Interviewer: A tryptophan sits beside an arginine in a loop of our target, a DUF3830 domain-containing protein from Bacillaceae.

The target reads: MKRIRFRFEGGGEVSATLLEEKAPLTCEKIWNALPLESIVTQSRWSGRELNFTYNEQDLPTRENQTIYTSLGEVCYWRDWNWEEEGTLPQALAIYYGAELARSHKGSEPVNVIAQVDYPEFDKLVQIGERIWLEGKEKIYIEKLES

The starting 88-residue minibinder reads: HKLNKKQTKKLLKIADLYEKYWSDPKRDPKFLQKAFDLLQNLIDDPDLNAKIKNVLENVLETMKMVPSVKVARNLIGNMSDLARRFAE

Predicted complex (target, then binder):
């Protein structure tokens, strides 16, 4: 099972396991893009969601989708109905609570692509609450080697 | 890190103006522009705590992206919660 690590510049880190059986194409594309450096925000429109920029051109299709996310789920989103010129909006997200999945445009489905390790759920919640109170910071997303 | 009483009142007024824009069936742009101007004034306050400034810059950027009242309600609630959490 492929594993990834999220490191938060303001402190803390969590590890997740890729859901390769349920989201094989999305997991492959994300894995091949690592390592990534990005900016994480608490999205403020979607409840307990940490949202960070994803700008890769090798676009996954809809896979393992939900509109109801749970604590510890790592998700991929893009504007599934994008028809405009310019850069397609995309994001990765980590949910630190149960939520209805939303982008800045309203309710939209997300690909669920990884699961944060259960023993780290309390730490994940603490990181999310800190970022809600302190604002955006750098995040590093890395392959976790055994 | 905290907002003083003046800063708290400004944040609540910004939320009220933003709500007025989204409640107005005509979407009078004056309410939105007043909300943005007042939020920028708060962000530029030299007495504002630096971490709260970082949060409010994120709020301003988010307000500019919101396309509908459904999403706007979450952000209006977020501003009210920030005012409560950061109040002296």
């Amino acid at each position: 099972m492929k594993r990834i690590r999220f490191r938060f510049e303001g402190g803390g880190e969590v590890s997740a396991t890729l859901l390769e059986e349920k989201a094989p194409l999305t997991c492959e594309k994300i894995w091949n893009a690592l390592p990534l450096e990005s900016i994480v925000t608490q999205s403020r429109w979607s409840g307990r969601e940490l949202n960070f920029t994803y700008n890769e051109q090798d676009l996954p299709t809809r896979e393992n989708q939900t509109i109801y996310t749970s604590l510890g789920e790592v998700c991929y989103w893009r504007d599934w109905n994008w028809e405009e010129e310019g850069t397609l909006p995309q994001a990765l997200a980590i949910y630190y609570g149960a939520e209805l999945a939303r982008s800045h445009k309203g309710s939209e489905p997300v690909n669920v692509i990884a699961q944060v390790d259960y023993p780290e759920f309390d730490k994940l919640v603490q990181i999310g609450e800190r970022i809600w109170l302190e604002g955006k910071e750098k995040i590093y997303i890395e392959k976790l080697e055994s | 890190h905290k907002l003083n009483k003046k800063q708290t009142k400004k944040l609540l007024k910004i939320a009220d103006l933003y709500e007025k824009y989204w409640s107005d069936p005509k979407r009078d742009p004056k309410f939105l522009q007043k909300a943005f101007d007042l939020l920028q004034n708060l962000i530029d306050d030299p007495d504002l705590n630096a971490k709260i400034k970082n949060v409010l810059e994120n709020v301003l950027e988010t307000m500019k992206m919101v396309p509908s009242v459904k999403v706007a309600r979450n952000l209006i609630g977020n501003m009210s919660d920030l005012a409560r959490r950061f109040a002296e």

How do we judge its mutants?

Designer: Against the parent sequence, meaning the best binder so far. Every structure and change in binding is computed, and none is confirmed by measurement.

Interviewer: Evaluate Lys51 to Tyr, in binder helix 3: better, worse or equivalent?

Designer: Predicted to be worse. Neither version has a reliable placement on the target, so contacts cannot say why.

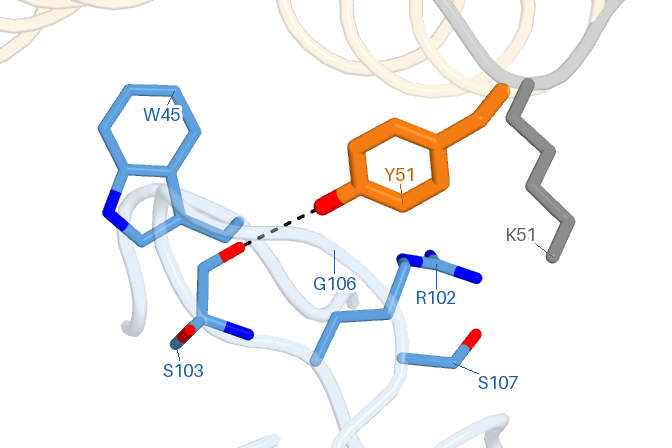
Lys51 to Tyr, parent overlaid on the mutant's pose, with the old side chain gray, the new orange, and target residues including Trp45 and Arg102 blue. Only one of the repeated predictions is pictured each time, with dashes for its possible hydrogen bonds; a bond that most other predictions lack is treated as absent in the text.

Interviewer: Does Arg85 to Trp, in helix 4, help or hurt?

Designer: It hurts, by prediction. The binding geometry remains too uncertain to interpret.

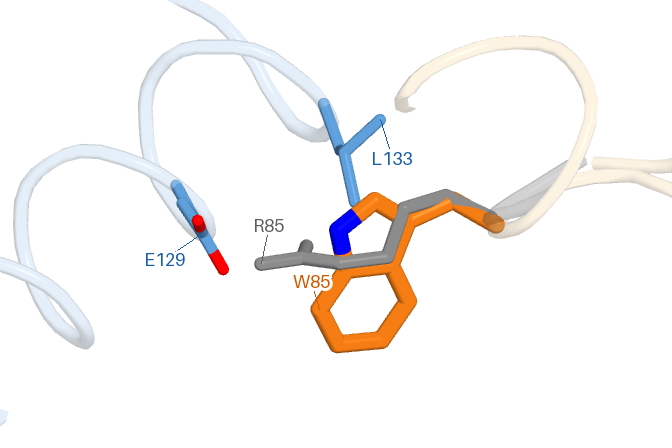
Arg85 to Trp with target Glu129 and Leu133, parent overlaid on the mutant's pose.

Interviewer: Do Lys51 to Val and, in helix 4, Asn74 to Trp make association less stable?

Designer: Yes, modelled association is less stable, again with no dependable structure to explain it.

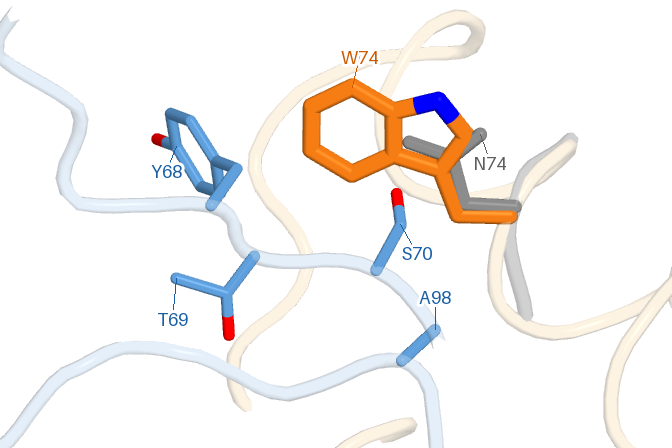
Asn74 to Trp with target Tyr68, Thr69 and Ser70, parent overlaid on the mutant's pose.

Interviewer: Any binding penalty from Lys70 to Glu, in helix 4?

Designer: None; it's a large predicted bonus. The binder now takes a well-defined position, with Glu70 forming a salt bridge to target Arg102. Lysine probably repels that arginine. This mutant becomes the parent sequence.

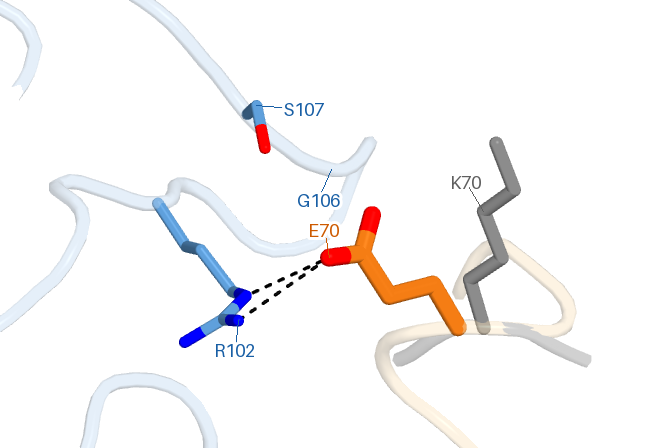
Lys70 to Glu with target Arg102, Gly106 and Ser107.

Interviewer: Would Lys51 to Glu with Arg85 to Lys bind weaker or stronger?

Designer: Far weaker, the prediction says, and its placement becomes uncertain. In the parent, Lys51 pairs with target Glu134, while Arg85 rests against target Trp132 and Leu133. Two facing glutamates could repel, though either mutation may contribute.

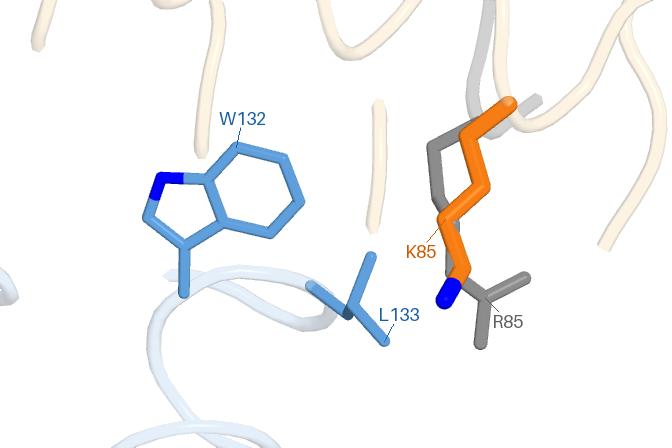
Arg85 to Lys with target Trp132 and Leu133, mutant overlaid on the parent's pose.

Interviewer: Assess Thr62 to His, in helix 3, with Asn78 to Phe, in helix 4: affinity gained or lost?

Designer: A large loss is expected. Thr62 touches target Trp45 and Asn78 touches target Arg44, whereas the mutant finds no clear position. The two rings may crowd that loop.

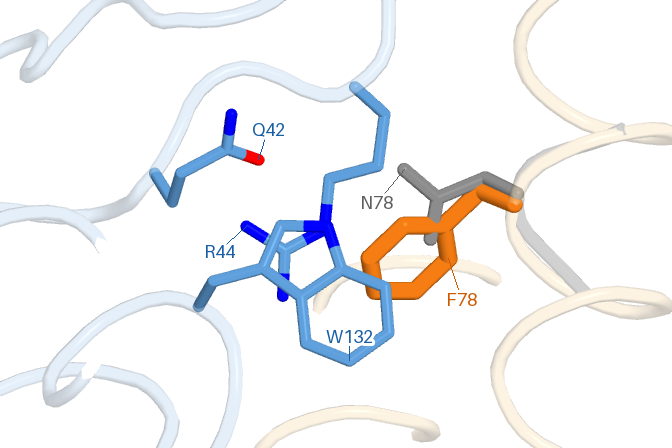
Asn78 to Phe with target Gln42, Arg44 and Trp132.

Interviewer: Does Leu82 to Phe, in helix 4, help or hurt?

Designer: It's predicted to hurt badly. Both side chains meet target Trp132, but binder Asp81 loses that tryptophan and binder Arg85 loses target Leu133. Leucine's shape apparently lets its neighbors settle closer.

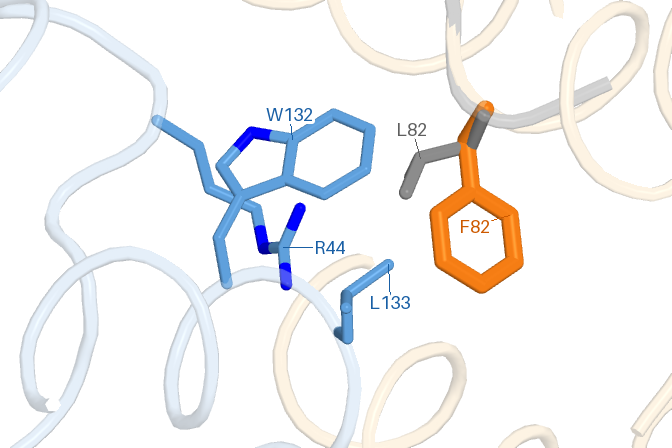
Leu82 to Phe with target Arg44, Trp132 and Leu133.

Interviewer: Does Val71 to Tyr, also in helix 4, destabilize the complex?

Designer: Yes, the computed complex is far less stable. Valine nestles against target Trp45 and His104. Tyrosine keeps Trp45 and reaches target Arg102 and Gly106, but both it and binder Met65 lose His104, and binder His1 loses its hydrogen bond to target Leu133's backbone. The space seems to suit something compact.

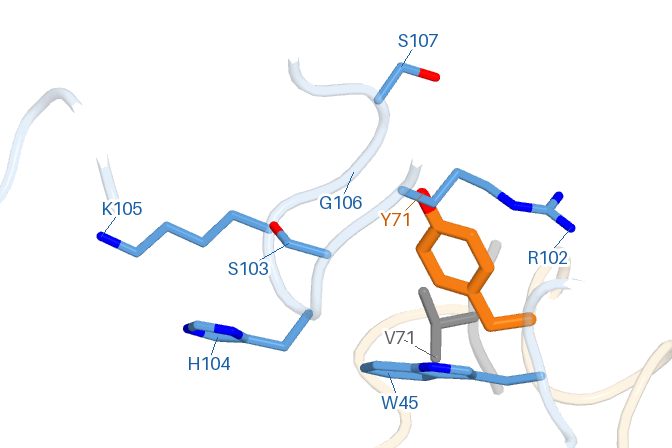
Val71 to Tyr with target Trp45, Arg102, His104 and Gly106.

Interviewer: Is association less stable with Val55 to Glu, in helix 3, and Phe86 to Val, in helix 4?

Designer: Yes, much less in the prediction, with no trustworthy placement. Both original residues lean on target Leu133, and Val55 also meets target Glu134. Adding an acid beside Glu134 or shrinking the nonpolar cover could each be responsible.

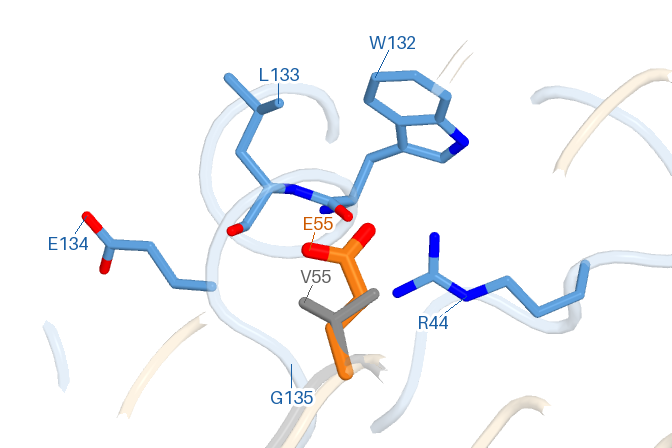
Val55 to Glu with target Leu133 and Glu134, mutant overlaid on the parent's pose.

Interviewer: Any penalty from Thr62 to Gln with Asp81 to Arg, in helix 4?

Designer: None; the computed bonus is large. Glutamine keeps threonine's contact with target Trp45, lies against target Arg44, and hydrogen-bonds to target Thr41 and the backbone of Gln42 and Arg44. Binder Asn78 gains a bond to Gln42 too. Position 81 touches target Trp132 either way. Glutamine's longer reach is a plausible cause, but the mutations aren't separated. Both enter the parent sequence.

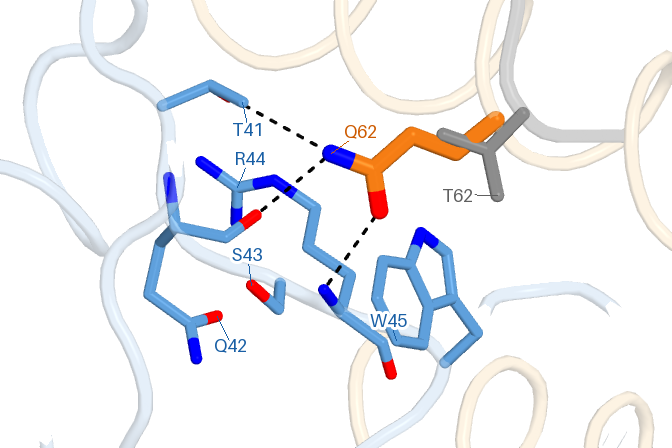
Thr62 to Gln with target Thr41, Gln42, Arg44 and Trp45.

Interviewer: Would Asn78 to Ser with Leu82 to Ile bind weaker than that parent, or stronger?

Designer: Much weaker, as modelled. Asn78 hydrogen-bonds to target Gln42, Arg44 and Trp132; serine only grazes the last two. Isoleucine still meets Trp132, but binder His1 loses its bond. Serine looks too short, though isoleucine's branching may also cost something.

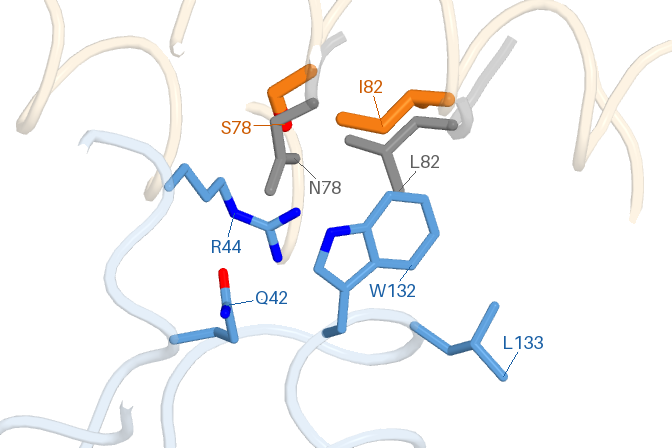
Asn78 to Ser and Leu82 to Ile with target Gln42, Arg44, Trp132 and Leu133.

Interviewer: Is Ser80 to Arg, in helix 4, likely to gain or lose affinity?

Designer: Likely neither; predicted affinity holds. Neither residue makes lasting contact with the target, and the parent keeps serine.

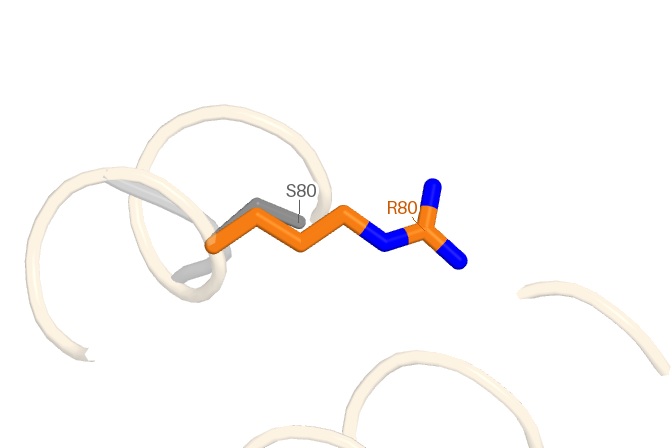
Ser80 to Arg, with no target residue near enough to draw.

Interviewer: Evaluate Asn74 to Ser with Leu82 to Tyr: better, worse or equivalent?

Designer: A far worse predicted binder. Serine keeps asparagine's packing and hydrogen bond at target Trp45, and adds a bond to target Arg102. Tyrosine keeps target Trp132 and bonds to the backbone of Leu133. Yet binder His1 and Val55 lose Leu133, and binder Asn58 loses its bond to target Arg44. The local gains may come at the expense of the wider fit.

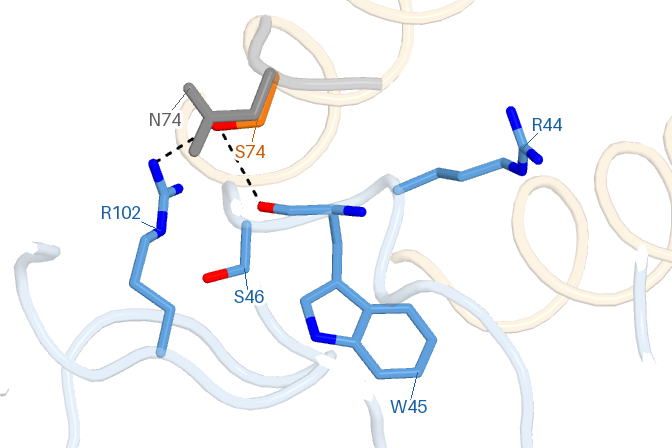
Asn74 to Ser with target Trp45, Ser46 and Arg102.

Interviewer: Do Asn58 to Asp, in helix 3, and Pro67 to Lys, in the following loop, help or hurt?

Designer: They help, by prediction. Aspartate keeps asparagine's bond to target Thr41 and gives up Arg44, but adds a salt bridge to target Lys136 and a bond to its backbone. Binder Asn54 gains a bond to Lys136, and binder Glu57 replaces Glu61 as its partner. Where proline only touches target Lys105, lysine also pairs backbone to backbone with target His104, which proline's missing amide hydrogen may hinder. Either change could account for the gain, and both carry forward.

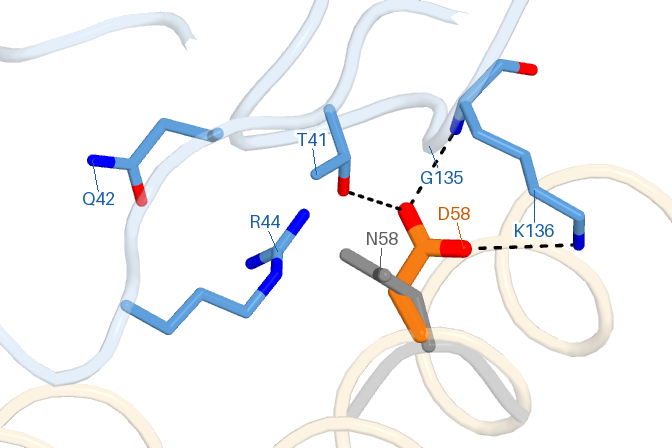
Asn58 to Asp with target Thr41, Arg44 and Lys136.

Interviewer: Do Leu75 to Lys and Arg85 to Glu, both in helix 4, make association less stable?

Designer: Yes, computed stability falls. Lysine keeps leucine's contacts with target Arg44 and Trp45 and bonds to the backbone of Ser43. Position 85 trades target Leu133 for a hydrogen bond to Trp132. Binder Gln62 loses its hold on Arg44, which might outweigh the additions.

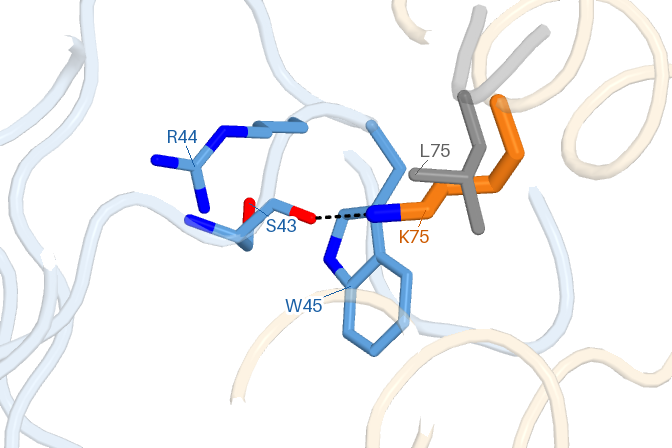
Leu75 to Lys with target Ser43, Arg44 and Trp45.

Interviewer: Any penalty from Glu70 to Leu?

Designer: None predicted, and no bonus either. The salt bridge to target Arg102 and bonds to Ser107 give way to contact with target Gly106. So the earlier gain may owe more to removing lysine than to forming the bridge. Glu70 stays.

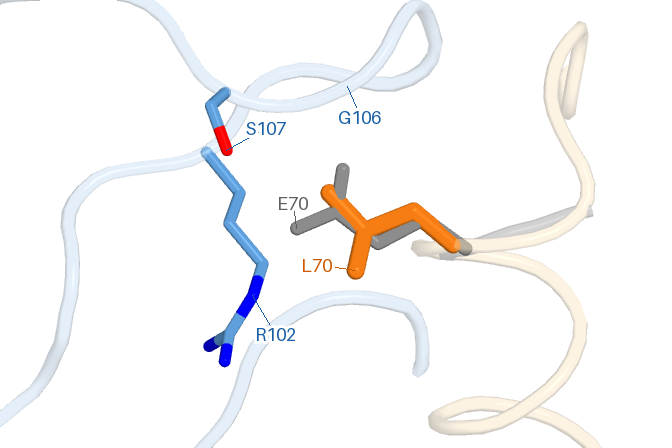
Glu70 to Leu with target Arg102, Gly106 and Ser107.

Interviewer: Would Asp58 to Tyr with Leu82 to Tyr bind weaker or stronger?

Designer: Far weaker is the expectation. Tyr58 keeps the bond to target Thr41 and meets Arg44, but abandons target Gly135 and Lys136. Tyr82 again reaches target Leu133 while binder His1 and Val55 lose it. Lost charge pairing and added bulk may both count.

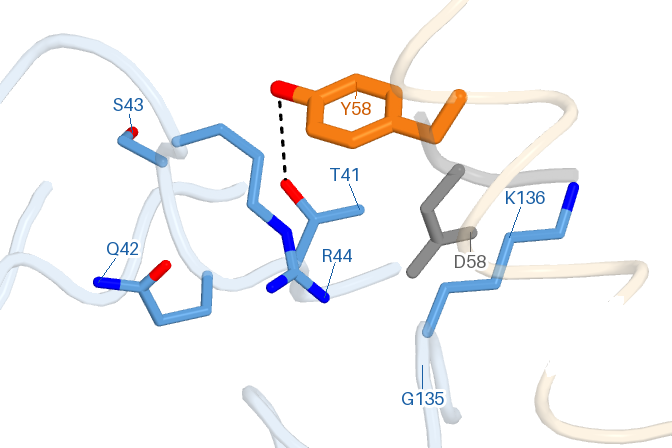
Asp58 to Tyr with target Thr41, Arg44, Gly135 and Lys136.

Interviewer: Which design ranks highest overall?

Designer: The one carrying Asn58 to Asp, Thr62 to Gln, Pro67 to Lys, Lys70 to Glu and Asp81 to Arg. It has a confidently modelled interface and is predicted to bind far better than the start.

Its sequence is: HKLNKKQTKKLLKIADLYEKYWSDPKRDPKFLQKAFDLLQNLIDDPDLNAKIKNVLEDVLEQMKMVKSVEVARNLIGNMSRLARRFAE

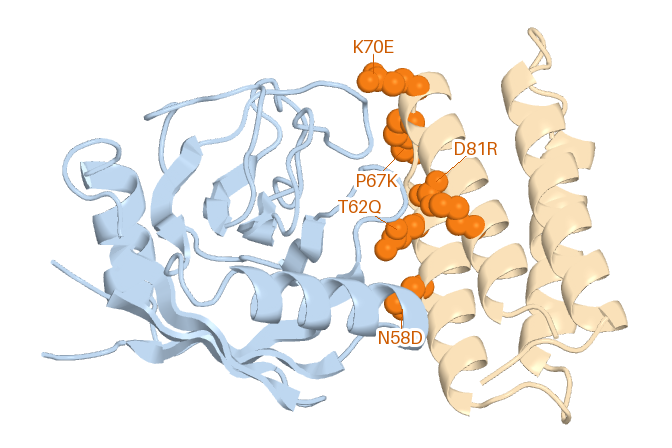
The final complex, target pale blue and binder pale orange, with side chains that differ from the start as orange spheres.

Interviewer: What does this target want from a binder?

Designer: Around the target's Arg44 and Trp45 loop, the predictions favor hydrogen-bonding amides at binder positions 62, 74 and 78, alongside aliphatic Val71 and Leu75. Over target Trp132 and Leu133, they favor nonpolar cover from binder Val55, Phe86 and especially Leu82. They also favor matched charges, with binder Lys51 facing target Glu134 and binder Asp58 facing target Lys136. Many of these preferences rest on paired mutations, so they are tentative.

The single mutations give the clearest advice: use glutamate or leucine rather than lysine at binder position 70, and avoid aromatic rings at 71 and 82, where they come with lost contacts elsewhere.